# Reshaping a nanobody's interface with archaeal SRP19

The target is the archaeal signal recognition particle 19 kDa protein (SRP19), which helps assemble the particle that directs proteins to the membrane.

Target sequence: MPDKSKIVIWPIYFDAARSRDEGRMVSREYAINEPNLDMIITASIKSGLKPEIEREKKHPKTWHKPEAAGRILVAKKGSKSATLKKIAGSLKMKYKKQATGKRG

Starting nanobody: DVQLQESGGGLVQAGGSLRLSCAASGSLLDMITVGWWRQAPGKEREFVARIIGGELTELADSVKGRFTISIDSAENTLALQMNRLKPEDTAVYYCFARDFGKYWGQGTQVTVSS

Predicted starting complex, target first:
Amino acid sequence: MPDKSKIVIWPIYFDAARSRDEGRMVSREYAINEPNLDMIITASIKSGLKPEIEREKKHPKTWHKPEAAGRILVAKKGSKSATLKKIAGSLKMKYKKQATGKRG
Amino acid sequence: DVQLQESGGGLVQAGGSLRLSCAASGSLLDMITVGWWRQAPGKEREFVARIIGGELTELADSVKGRFTISIDSAENTLALQMNRLKPEDTAVYYCFARDFGKYWGQGTQVTVSS
């Protein structure tokens, strides 16, 4: 059965240190420092999603960074963008002070 | 800031059972990840079991079917039930928790005699 009803979510989608060309898929306002798979799993659960975990998958842009390995599959909740924002919202309260990186 | 303290380690015969417990100063259910890692002499620390988002459990292949991980929310403790123990399970077992920092316990020795 085709998996078109599921989306693939990688930790780099939320990485504040990456440009969109480098794989970030949320605005920097919603991004966090050094996202790892367990953060994304936890955030998806707290967002009411049922993540399907694939720890051994490697994104082409992060294959050299073992700490960024792995992805999840979730059913869409609206558009992919809306689903990503929901997950990012679950993350950002605790990472707000780290992710903003004030330039003093 | 989360303090973790293991208990329940000891000497046990092969085939026996042992239950490890880890008391935490902060809410285990609110952690990103809680779990157990172990280190045998001369080896690197290795993953044993974890609970992610308070809900999803994962076990290392070498312990599946023998070990069970759980959170007792009333006591705010993390437990590792270890059944059908083998000599290769001998190690120091470390409680681990992660929110935005990483927190480790001091470790408890488990020794499985043949």

The site centers on a target helix bearing D38, M39, I41, T42, I45 and K46. Nearby lie the target's strand residue I53, loop residues N36 and R55, and helical K94 and Y95. Numbering runs sequentially along each chain, without an antibody scheme.

None of these nanobodies has been made or tested, so all structures and binding effects are predictions. Each variant is compared with the parent, the best design up to that point.

## The CDR3 edge and the loops beside it

The nanobody mutation F100I is neutral in the calculation. Phenylalanine rests against the target's Y95, and isoleucine does the same, suggesting that this contact needs no aromatic ring.

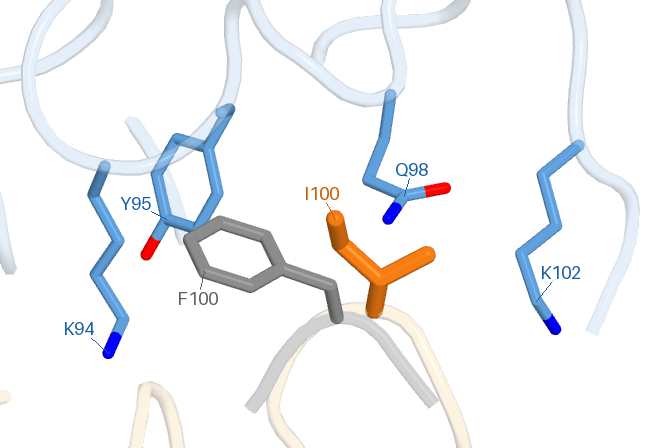
F100I near the target's K94, Y95, Q98 and K102, with the old side chain gray, the new one orange and target residues blue. Throughout, dashed lines are the polar contacts of just the one model drawn; the description keeps to bonds found in a majority of the models.

I32V+I52P+L56N+E58D is strongly disfavored. In the parent, I32 lies against the target's D38 and M39, I52 against D38 and I41, and L56 against I53, while E58 forms a salt bridge with target R55. The variant has no reliable pose. Reduced nonpolar surface, a constraining proline or a shorter acid could each contribute.

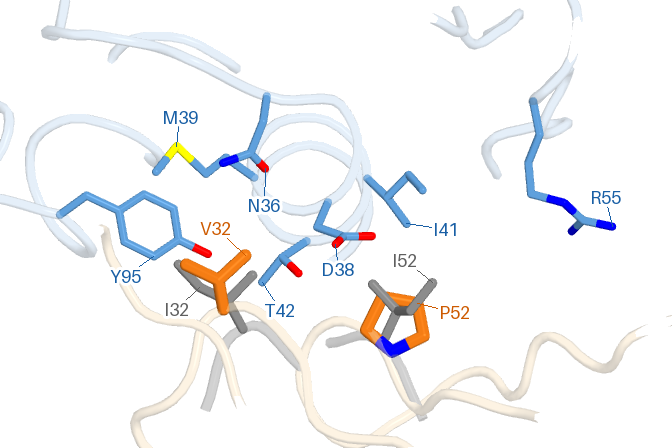
I32V and I52P with target residues including D38, M39, I41 and T42.

The calculation is indifferent to F100M. Flexible methionine keeps the contact with the target's Y95 and also reaches M39 and Q98, but the wider footprint brings no predicted advantage.

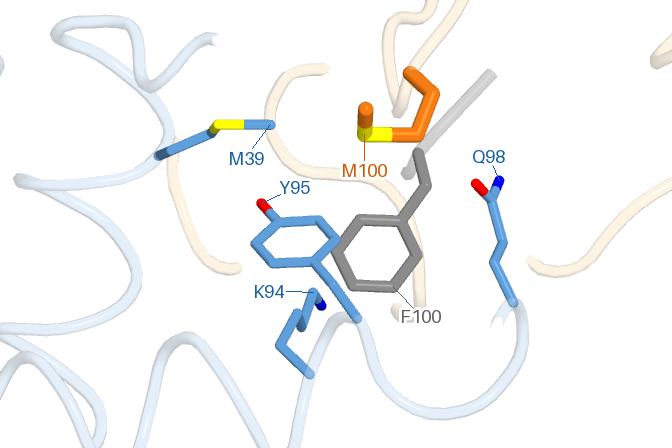
F100M beside the target's M39, K94, Y95 and Q98.

E55D+E58G+D99Q+F100W is heavily disfavored. The parent's E55 and F100 lean on the target's I45 and Y95, while E58 and D99 pair with its R55 and K94. Removing the charges behind those salt bridges is a plausible cause, but the variant cannot be placed reliably and no mutation can be singled out.

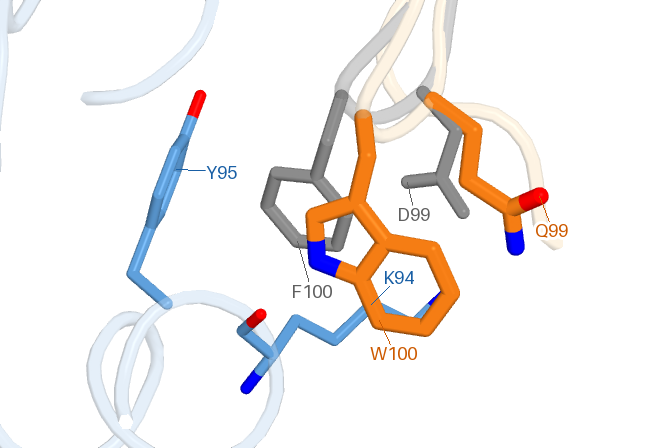
F100W and D99Q laid onto the parent's pose, near the target's K94 and Y95.

With F100Y, the calculation shows no real preference. Tyrosine retains the target's Y95, adds M39 and hydrogen-bonds to the backbone of target N33. Meanwhile, the nanobody's E58 stops nestling against target R55, so gains and losses may cancel.

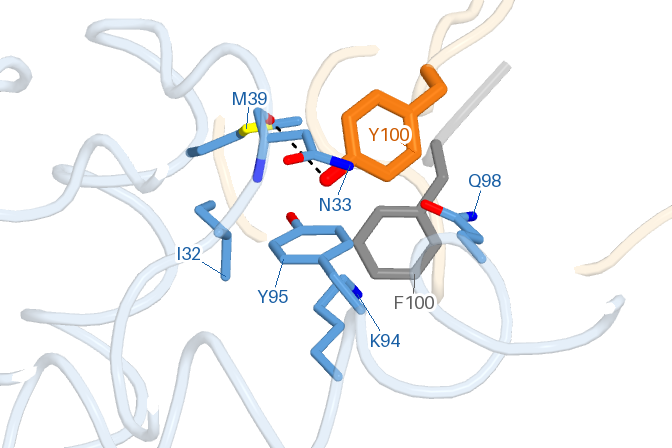
F100Y among target residues including N33, M39 and Y95.

## CDR1 and CDR2 along the central helix

I52L is favored by the calculation. Leucine touches the same target residues as isoleucine, D38 and I41. Elsewhere, the nanobody's L56 gains contact with target I45, while E58 loses its close fit against target R55. Moving the branch point away from the backbone may let CDR2 settle better on the helix. This variant becomes the parent.

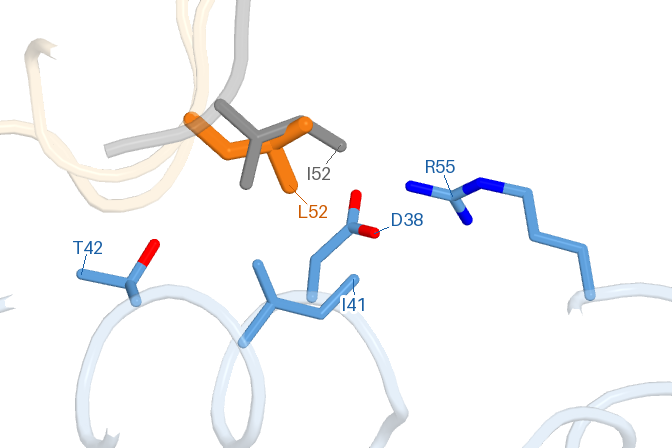
I52L facing the target's D38, I41, T42 and R55.

The calculation strongly disfavors G53S+L56D+R98N+F100Y. In the parent, the G53 backbone hydrogen-bonds to target T42, L56 covers target I45 and I53, R98 grazes target N36, and F100 now lies against target M39, K94 and Q98. No convincing pose emerges for the variant. A charged aspartate facing isoleucines is one suspect, as is a side chain in place of glycine, but neither is isolated.

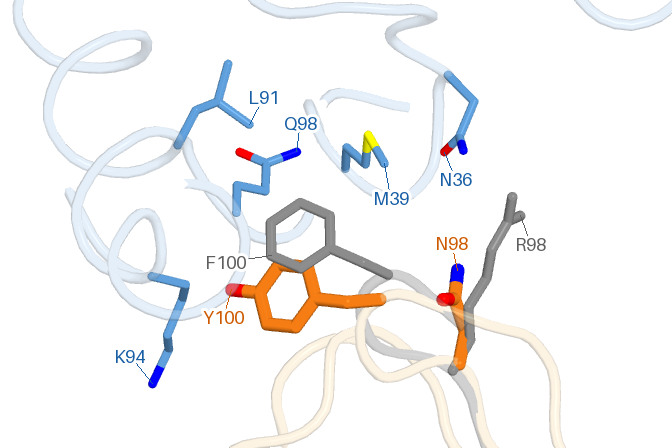
F100Y and R98N laid onto the parent's pose, near target residues including N36, M39 and K94.

I32A is disfavored. Like isoleucine, alanine touches the target's D38 and M39 and keeps the backbone hydrogen bond to T42. The nanobody's T33 even gains packing against target D38, while R98 and the D99 backbone engage target N36. These contacts do not explain the setback, though alanine may bury less surface.

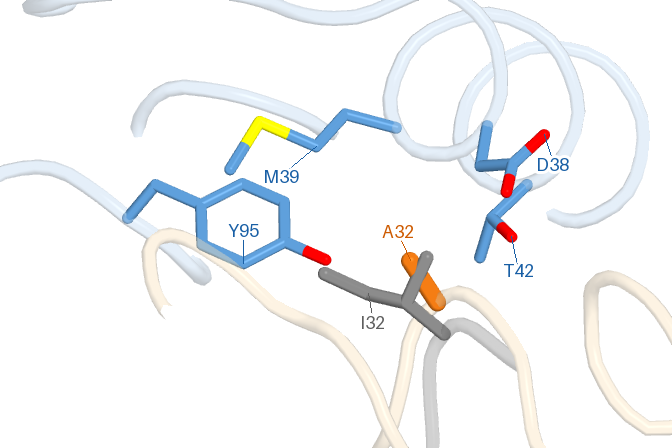
I32A with the target's D38, M39, T42 and Y95.

## Position 50 and the target's charges

R50K comes out level with the parent. The nanobody's arginine sits near the target's R55, a pairing of like charges. Lysine adds a salt bridge to target D38 but remains close to R55, and the new bridge yields no net predicted benefit.

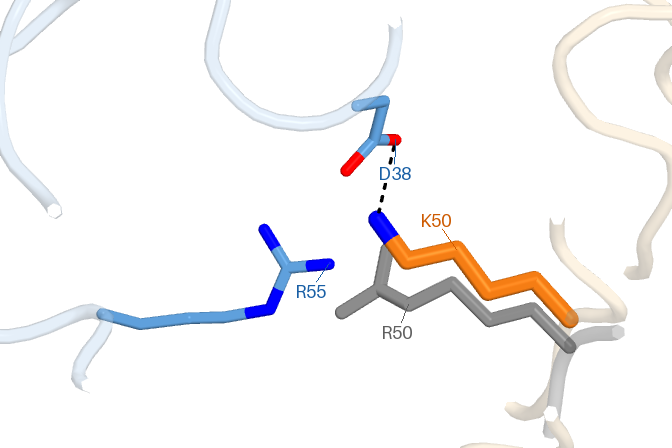
R50K with the target's D38 and R55.

For R50W, the calculation is sharply unfavorable. Tryptophan removes the positive charge near target R55, yet the complex no longer has a dependable pose. Since arginine and lysine are both tolerated, this position may need a slender, flexible side chain, or a positive charge near target D38.

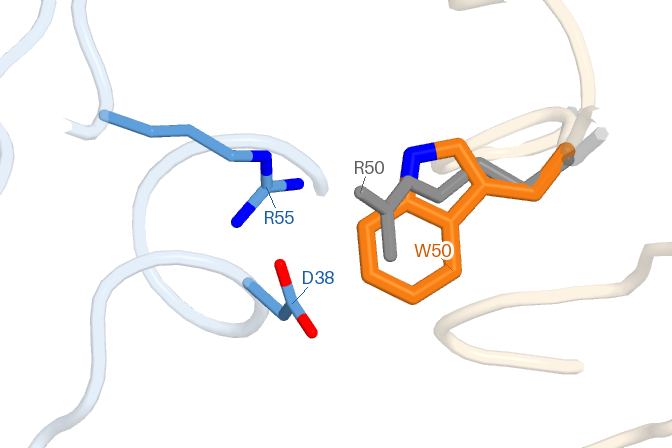
R50W with the target's D38 and R55.

## Across the three loops

F100W is neither favored nor disfavored. Tryptophan keeps phenylalanine's contacts with the target's M39 and Q98 and exchanges K94 for the target's I32 and Y95. This edge appears to accommodate a larger ring without rewarding it.

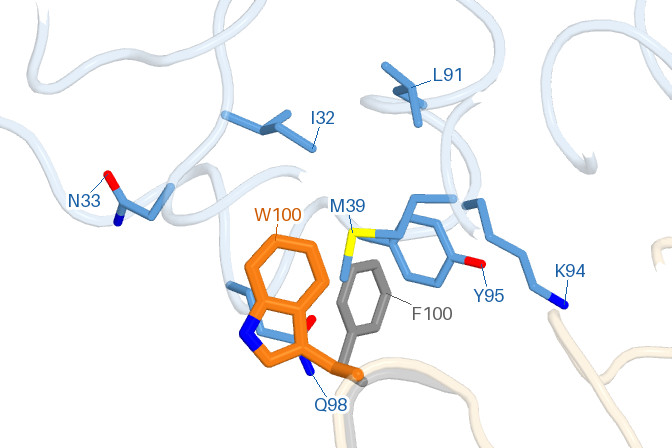
F100W among target residues including I32, M39, Y95 and Q98.

The calculation favors M31L+T33S+L52Y+F100M. Y52 keeps leucine's contacts with the target's D38 and I41, extends to I53, and hydrogen-bonds to D38 and R55. A ring tipped with a hydroxyl plausibly suits this mix of nonpolar and charged groups. L31 brushes target T42, where methionine had no lasting contact, S33 gives up threonine's hydrogen bond to target D38, and M100 settles against target M39 and Y95.

Elsewhere, the nanobody's R98 and D99 gain salt bridges to target D38 and K94, and its L29 backbone bonds to target K46, while G53 loses its bond to target T42. The credit belongs to the whole set, which is carried into the new parent.

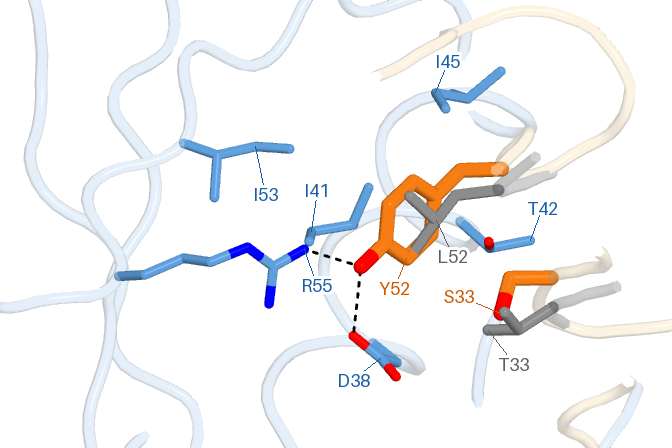
L52Y and T33S with target residues including D38, I41, I53 and R55.

## CDR2 and its neighbors, from strand to helix

E58Y is strongly disfavored by the calculation. Glutamate lies against the target's I53 and forms a salt bridge with R55, whereas tyrosine finds no lasting partner. The nanobody's L56 also leaves target I53, and the L29 backbone loses its bond to target K46. The acid may help position the nanobody in a way a bulky, neutral ring cannot.

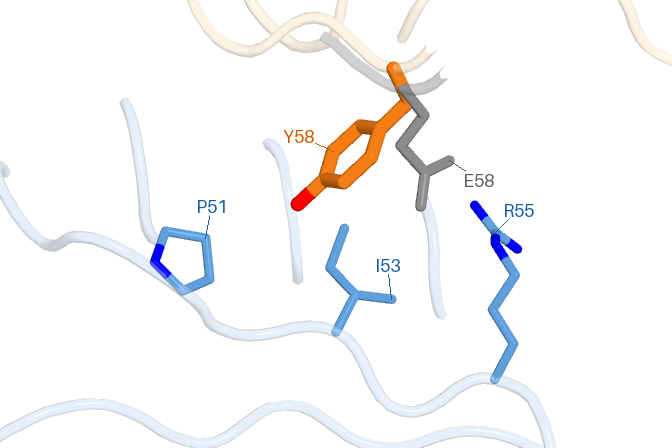
E58Y near the target's P51, I53 and R55.

L31V+Y52T+G53P+D99S also fares far worse than the parent in the calculation. The parent's L31 and G53 only skim the target helix, but Y52 spans the target's D38, I41, I53 and R55, and D99 pairs with K94. The variant's placement is too uncertain to read. Threonine lacks tyrosine's reach, serine lacks aspartate's charge and proline restricts the backbone, so several causes are possible.

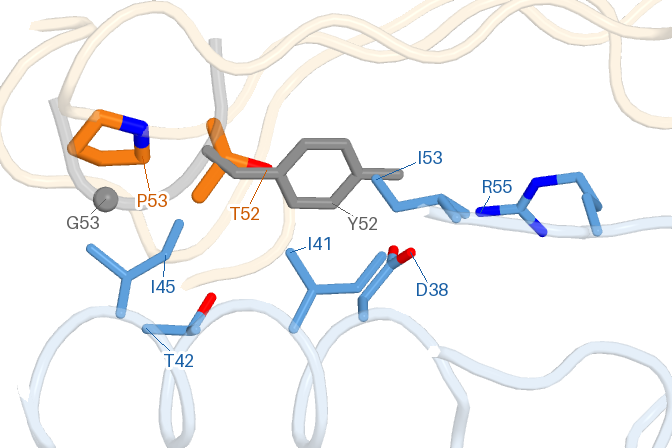
Y52T and G53P with target residues including D38, I41, T42 and I45.

I32A, made on the present parent, is favored. Alanine drops isoleucine's contact with target Y95 but keeps D38, M39 and the backbone bond to T42. The nanobody's S33 now touches and hydrogen-bonds to target D38, and G53 regains its bond to target T42. In exchange, L29 loses its bond to target K46, Y52 its bond to target D38, and L56 its contact with target I53.

The same mutation was disfavored before positions 31, 33, 52 and 100 changed, so its value depends on context. With these neighbors, a smaller side chain may let the loops seat better on the helix. This variant becomes the parent.

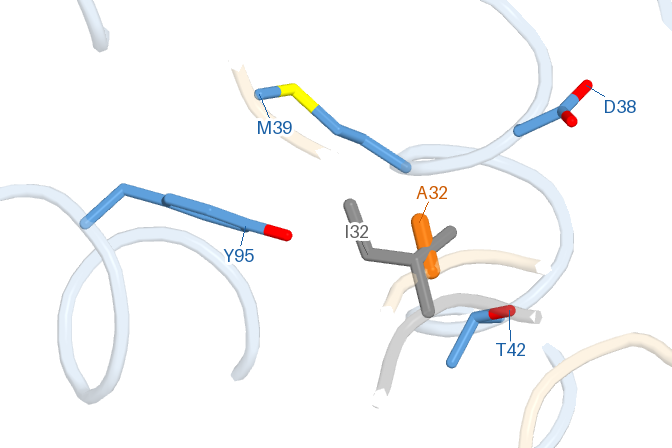
I32A with the target's D38, M39, T42 and Y95.

E55R makes no appreciable difference to the calculation. Glutamate and arginine at this nanobody position both lie along the target's I45. That suggests the contact relies on the side chain's carbon stem more than its charge, and E55 is retained.

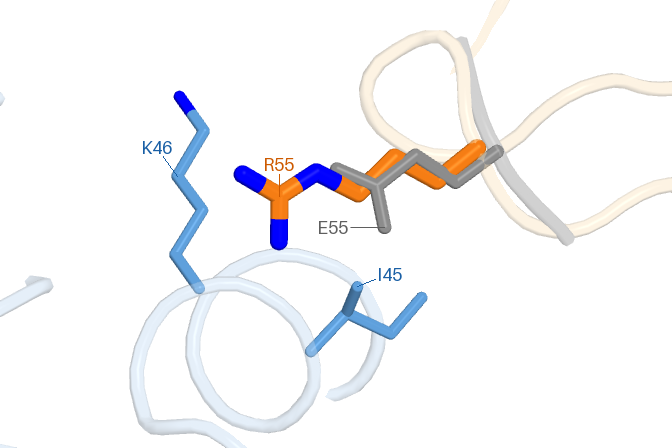
E55R beside the target's I45 and K46.

## The assembled interface

The best design carries M31L+I32A+T33S+I52Y+F100M relative to the start. The calculation strongly favors it over the starting nanobody and models its interface with confidence.

Final nanobody: DVQLQESGGGLVQAGGSLRLSCAASGSLLDLASVGWWRQAPGKEREFVARIYGGELTELADSVKGRFTISIDSAENTLALQMNRLKPEDTAVYYCFARDMGKYWGQGTQVTVSS

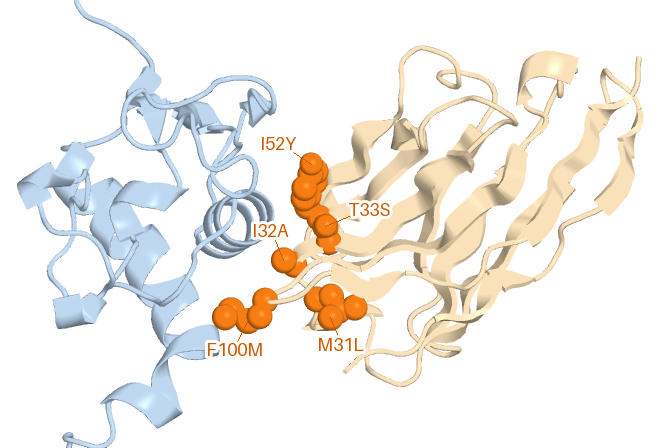
The whole final complex, with the target pale blue, the nanobody pale orange and side chains that differ from the start as orange spheres.

## What this target wants from a binder

The predictions favor a close fit along the target's central helix. The nanobody's A32 and G53 bond through their backbones to target T42, and S33 bonds to target D38. At position 52, leucine is preferred to isoleucine, while tyrosine, introduced with other mutations, covers target D38, I41 and I53 and bonds to R55. Alanine at 32 is favored only in that later setting.

In CDR3, the best design places R98 against the target's N36 and D38, and acidic D99 against K94 and Y95. Position 100 accepts varied hydrophobic or aromatic side chains near target M39 and Y95. Over target I45, position 55 tolerates a long side chain of either charge, alongside nonpolar L56.

The predictions favor keeping arginine or lysine at 50 and glutamate at 58, although E58 has no steady target contact in the final model. Avoid tryptophan at 50 and tyrosine at 58. Prolines at 52 or 53, polar replacements for L56 and loss of the D99 charge also call for caution, though they appear only in disfavored combinations.